Student: The target is the FeS cluster biogenesis domain-containing protein from Thermoplasma.

Target sequence: MSSMSWIEVRVGSGNIMVDEDLVSEVRNQYIVLRTRMENGPCQDGMCQIIRQLDVSIEDQASDGMLFFGDQDIRIAMDGQTYRSINKGREIVKIRRGRSGLQVSGFTYVT

Starting minibinder: SEKEREREIKERKKEGVRLFNALRKAKEPGEIRNIARQIEEFVKENREKGFEELSLLLEILEEAVENAKENQ

Every structure and every effect on binding here comes from a computer prediction, not a measurement.

The first design makes N21->L in the binder's helix 1. N21 hydrogen-bonds to the backbone of target M65 and F67, and rests against F67. What happens?

Tutor: It is a large predicted loss, so the starting design stays. The binder can no longer be placed reliably on the target. Leucine is close to asparagine in size, but its side chain cannot form hydrogen bonds, which is probably what matters.

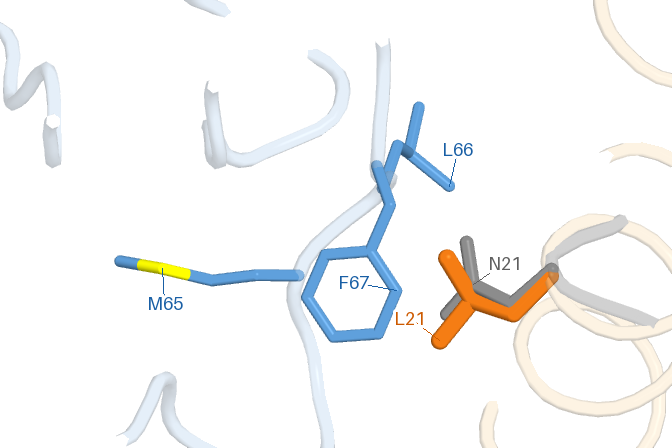
N21->L is overlaid on the earlier pose, with the old side chain gray, the new one orange, and target M65, L66 and F67 blue. Here and below, any dashes link polar atoms that lie close in one sampled model; the discussion ignores those that don't recur across predictions.

Student: In binder helix 3, E59 forms a salt bridge with target R83. What does E59->D do?

Tutor: It is computed to be about neutral and is not kept. D59 only grazes R83, so this salt bridge seems to contribute little.

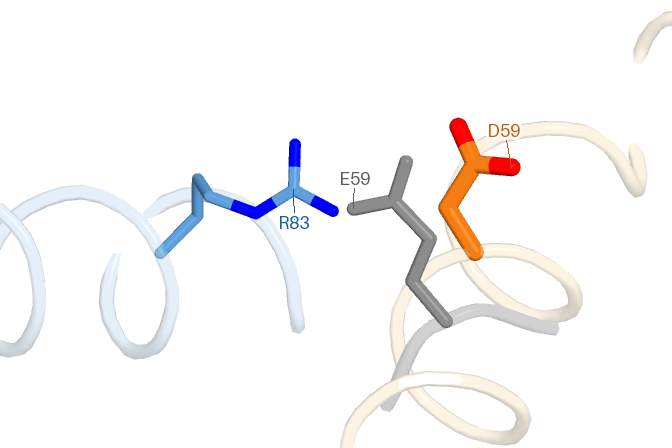
E59->D is shown beside target R83.

Student: What about N21->I, at the residue that hydrogen-bonds to the backbone of target M65 and F67?

Tutor: That is computed to be strongly unfavorable, and N21 stays. No dependable bound arrangement emerges. Like leucine, isoleucine lacks the amide that probably anchors the binder to the target's backbone.

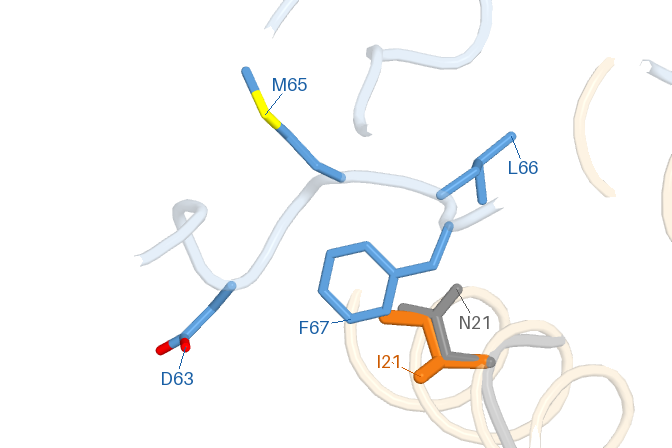
N21->I is overlaid on the earlier pose near target D63, M65, L66 and F67.

Student: I60, in binder helix 3, sits against G79 and Y82 of a target helix. How does I60->F fare?

Tutor: The predicted loss is large, and I60 remains. The binder's placement becomes uncertain. Glycine lets a neighboring helix come close, and an aromatic ring may be too bulky for the space over G79.

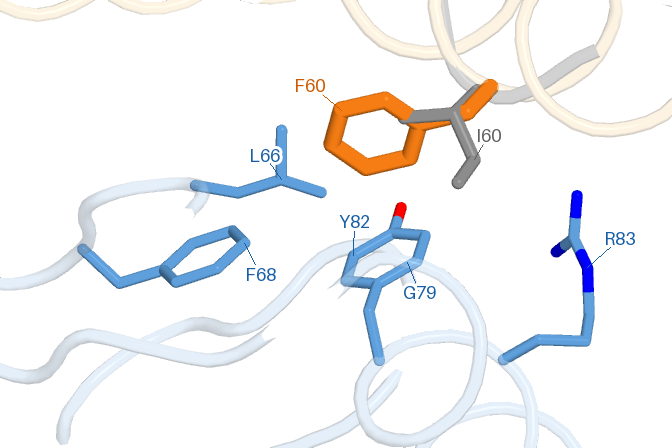
I60->F is overlaid on the earlier pose among target L66, F68, G79, Y82 and R83.

Student: R24, in binder helix 1, hydrogen-bonds to the backbone of target F67 and G69 and leans on F68. What about R24->Q?

Tutor: It brings a large predicted gain and becomes the best design so far. Q24 gives up those hydrogen bonds and only brushes F68, so the contacts do not explain the gain. Possibly a long, charged side chain costs more to accommodate here than its bonds repay.

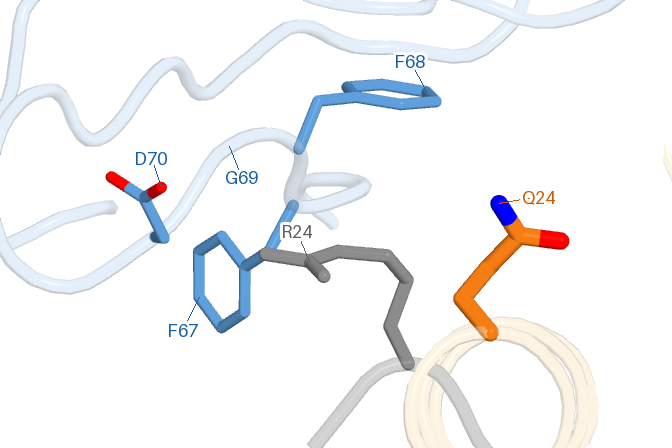
R24->Q is shown with target F67, F68, G69 and D70.

Student: With Q24 in place, what comes of E59->D, at the salt bridge to target R83?

Tutor: The prediction is essentially unchanged, and E59 is retained. The shorter aspartate hardly reaches R83, again suggesting that this bridge is dispensable.

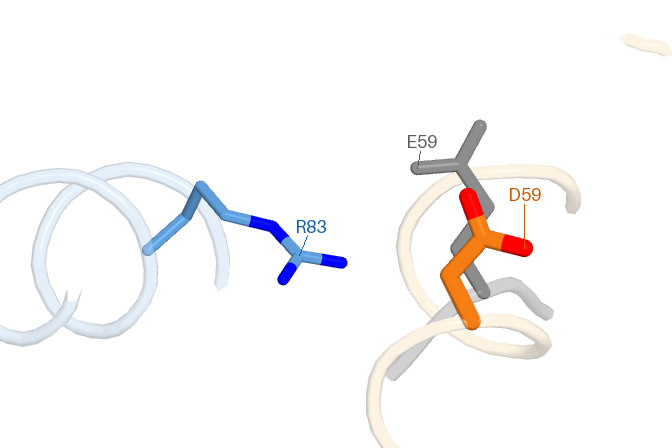
E59->D is shown near target R83.

Student: Binder Q24 has only a glancing contact with target F68. What does Q24->L give?

Tutor: A large predicted loss, so Q24 stays. L24 does settle against F68, but more contact need not mean a better interface. This position may prefer a neutral polar group that can stay hydrated.

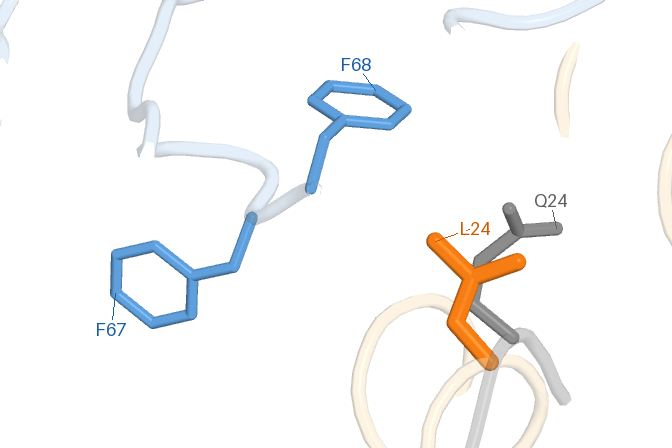
Q24->L is shown with target F67 and F68.

Student: L56, in binder helix 3, lies against target Q80 and R83. How about L56->E?

Tutor: It is computed to be unfavorable and is dropped. E56 touches R83 without forming a salt bridge and loses Q80, while binder I60 picks up contact with R83. Leucine probably does better at covering the nonpolar stretches of these target side chains.

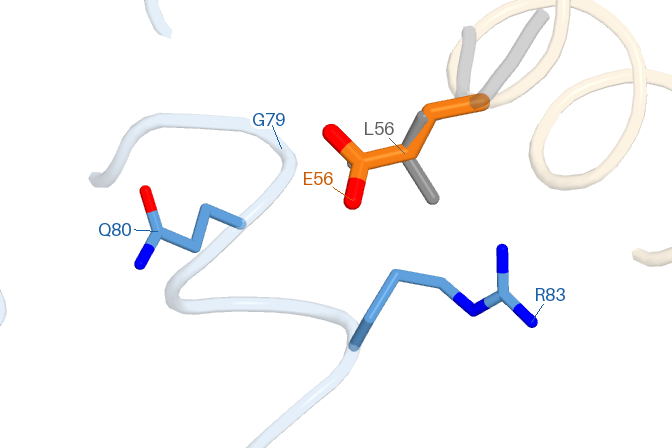
L56->E is shown with target G79, Q80 and R83.

Student: And I60->V, where the binder meets target G79 and Y82?

Tutor: I60 stays, because the predicted loss is large. V60 still meets G79 and Y82, and both it and binder E59 now press against R83, so no missing contact explains the result. Valine is one carbon smaller and may fill the space less snugly.

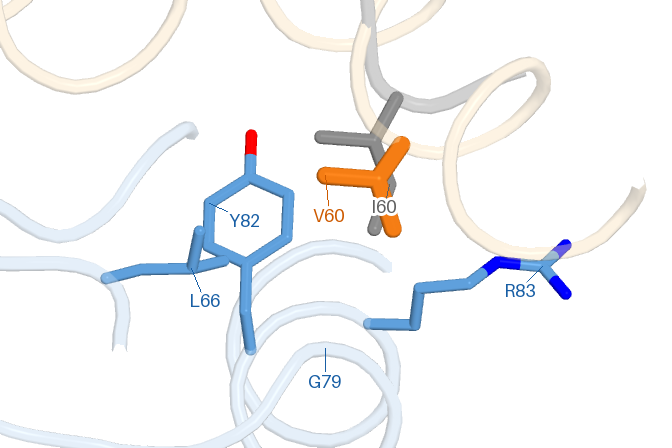
I60->V is shown among target L66, G79, Y82 and R83.

Student: N67, further along binder helix 3, has no consistent contact with the target. What happens with N67->L?

Tutor: This substitution is computed to be favorable, and the best design so far now carries Q24 and L67. The leucine lies against G12 and S13 in a target loop. It likely extends the interface by covering backbone that those small residues leave accessible.

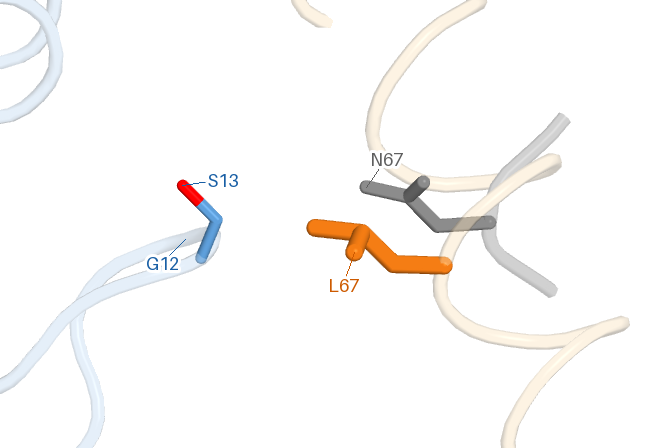
N67->L is shown beside target G12 and S13.

Student: E63, in binder helix 3, also forms a salt bridge with target R83. What does E63->G do?

Tutor: It makes little predicted difference and is not carried forward. G63 has no lasting target contact, while binder F20 gains one with target Y82. The bridge may be worth little, or the new contact may offset its removal.

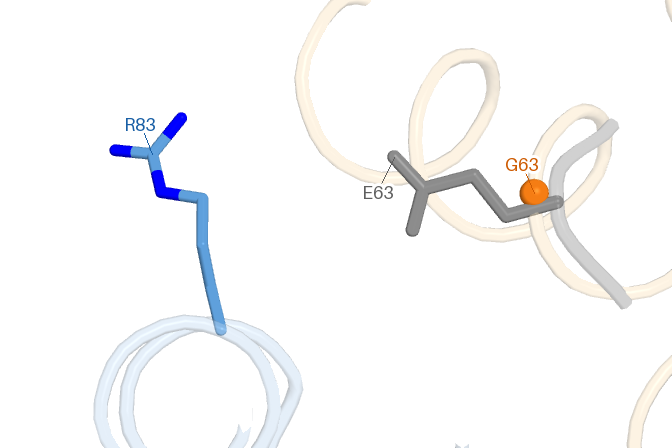
E63->G is shown beside target R83.

Student: F20, in binder helix 1, rests on L66 and F68 of a target strand. What about F20->Y?

Tutor: It is computed to be highly unfavorable, so F20 is kept. Y20 touches the same residues, and binder I60 gains contact with L66, which leaves the loss unexplained. Perhaps the added hydroxyl is costly to bury in this nonpolar patch.

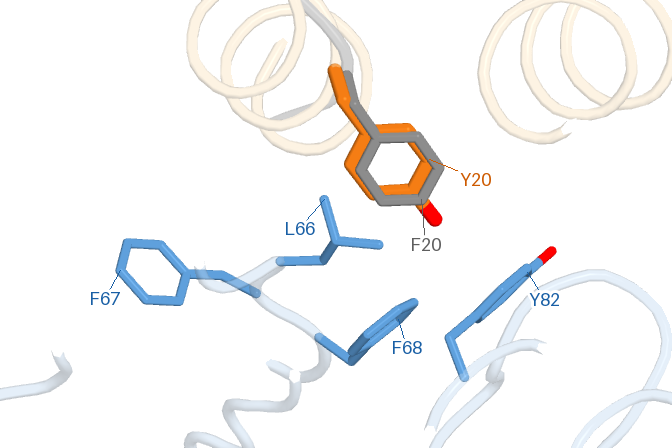
F20->Y is shown with target L66, F67, F68 and Y82.

Student: How does L56->A turn out, at the binder's contact with target Q80 and R83?

Tutor: As a predicted loss, leaving L56 in place. A56 loses Q80 and scarcely reaches R83. Binder I60 gains contact with R83, but binder E63 loses its salt bridge to it. Together with the glutamate result, this suggests that position 56 needs nonpolar bulk.

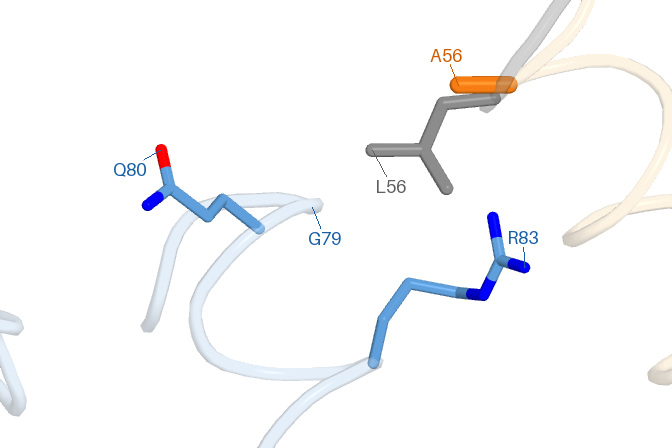
L56->A is shown with target G79, Q80 and R83.

Student: What if F20->L replaces the ring that lies on target L66 and F68?

Tutor: A large loss is predicted, and the substitution is discarded. The complex has no trustworthy arrangement. Leucine is nonpolar too, but probably cannot reproduce the broad, flat face of phenylalanine.

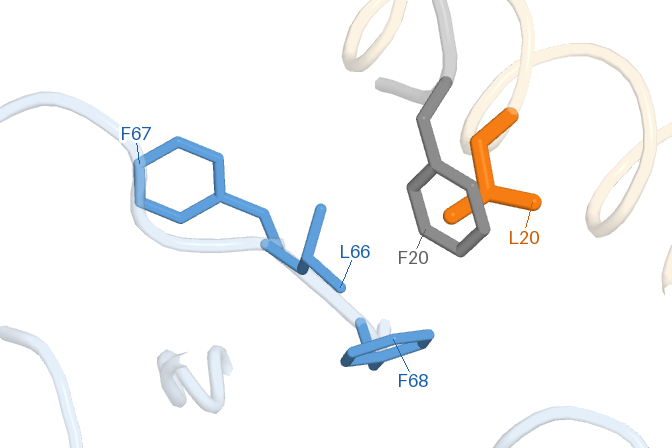
F20->L is shown with target L66, F67 and F68.

Student: And N21->M, where the binder hydrogen-bonds to the backbone of target M65 and F67?

Tutor: That is computed to be strongly unfavorable, so N21 remains. M21 still touches F67 but makes neither hydrogen bond. Elsewhere, binder F20 gains contact with target Y82, and binder I60 with target R83. All three nonpolar replacements point to the amide's hydrogen bonds as the likely requirement.

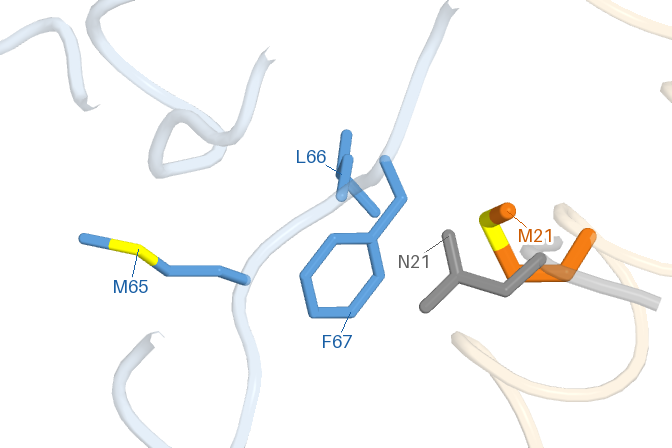
N21->M is shown with target M65, L66 and F67.

Student: What does F20->M do at the contact with target L66 and F68?

Tutor: It gives a large predicted loss, and F20 stays. M20 keeps L66 but trades F68 for target Y82, while binder Q24 makes fuller contact with F68. Taken with tyrosine and leucine, this suggests that the patch suits an aromatic ring with no polar tip.

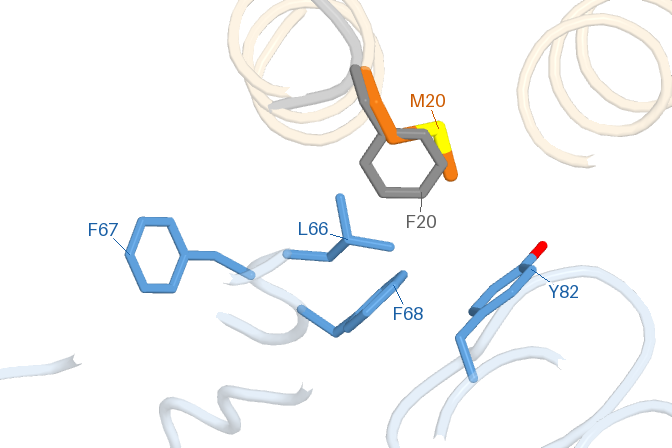
F20->M is shown with target L66, F67, F68 and Y82.

Student: Binder L67 covers target G12 and S13. How does L67->D fare?

Tutor: It is computed to be unfavorable, so L67 is retained. Like the original asparagine, D67 makes no persistent target contact. Short polar side chains here probably favor water over the loop's surface.

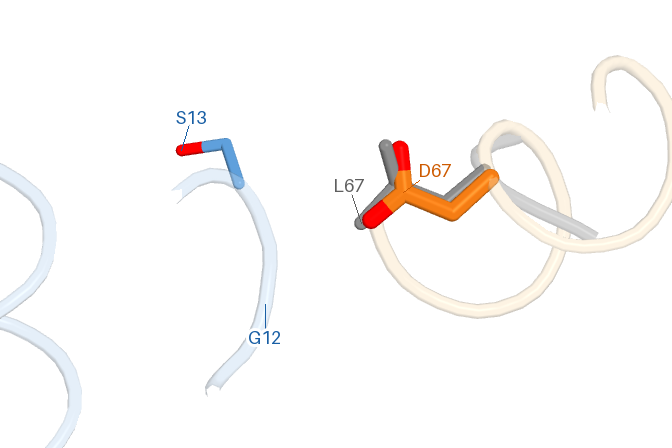
L67->D is shown beside target G12 and S13.

Student: In the best design so far, Q24 lightly brushes target F67 and F68. What happens with Q24->R?

Tutor: The reversal is a large predicted loss, and Q24 stays. R24 lies against F68, without the backbone hydrogen bonds it has in the starting design. The contacts offer no clear reason, but glutamine is favored over arginine with or without binder L67.

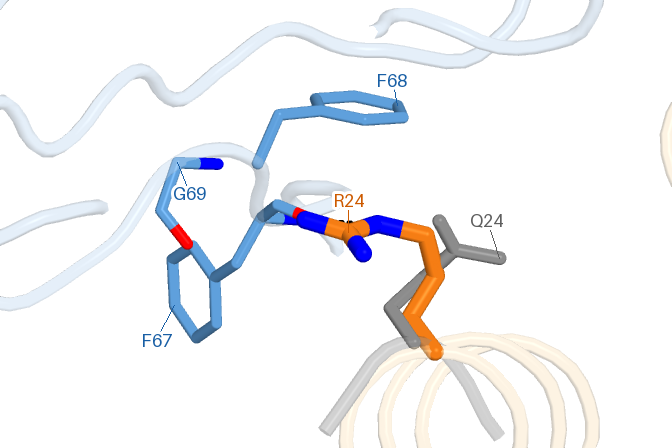
Q24->R is shown with target F67, F68 and G69.

Student: Which design comes out best overall?

Tutor: The one combining R24->Q and N67->L. It is a large predicted gain over the start, and its interface is modelled with confidence.

Final sequence: SEKEREREIKERKKEGVRLFNALQKAKEPGEIRNIARQIEEFVKENREKGFEELSLLLEILEEAVELAKENQ

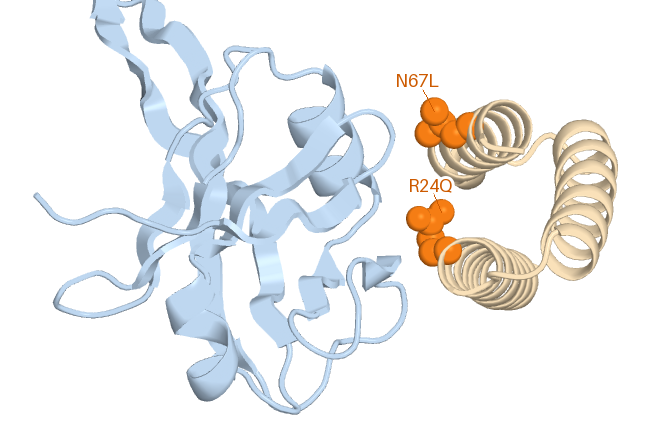
The final complex shows the target in pale blue and the binder in pale orange, with the side chains from R24->Q and N67->L as orange spheres.

Student: So what does this target want from a binder?

Tutor: Along the target strand, the predictions favor phenylalanine at binder position 20, over target L66 and F68, and asparagine at 21, bonding to the backbone of target M65 and F67. Binder V17 touches target G64 and L66, though no substitution tests it. At binder position 24, neutral, polar glutamine does best despite its light contact.

Against the target helix, they favor leucine at binder position 56, on target Q80 and R83, and isoleucine at 60, on target G79 and Y82. A leucine at binder position 67 adds the target's G12 and S13. The salt bridges from binder E59 and E63 to target R83 each appear dispensable, but substituting both together is untested.

In the binder, the predictions argue against nonpolar residues at 21, even close relatives of phenylalanine at 20, and a larger or smaller side chain at 60. They also disfavor arginine or leucine at 24, alanine or glutamate at 56, and short polar residues at 67.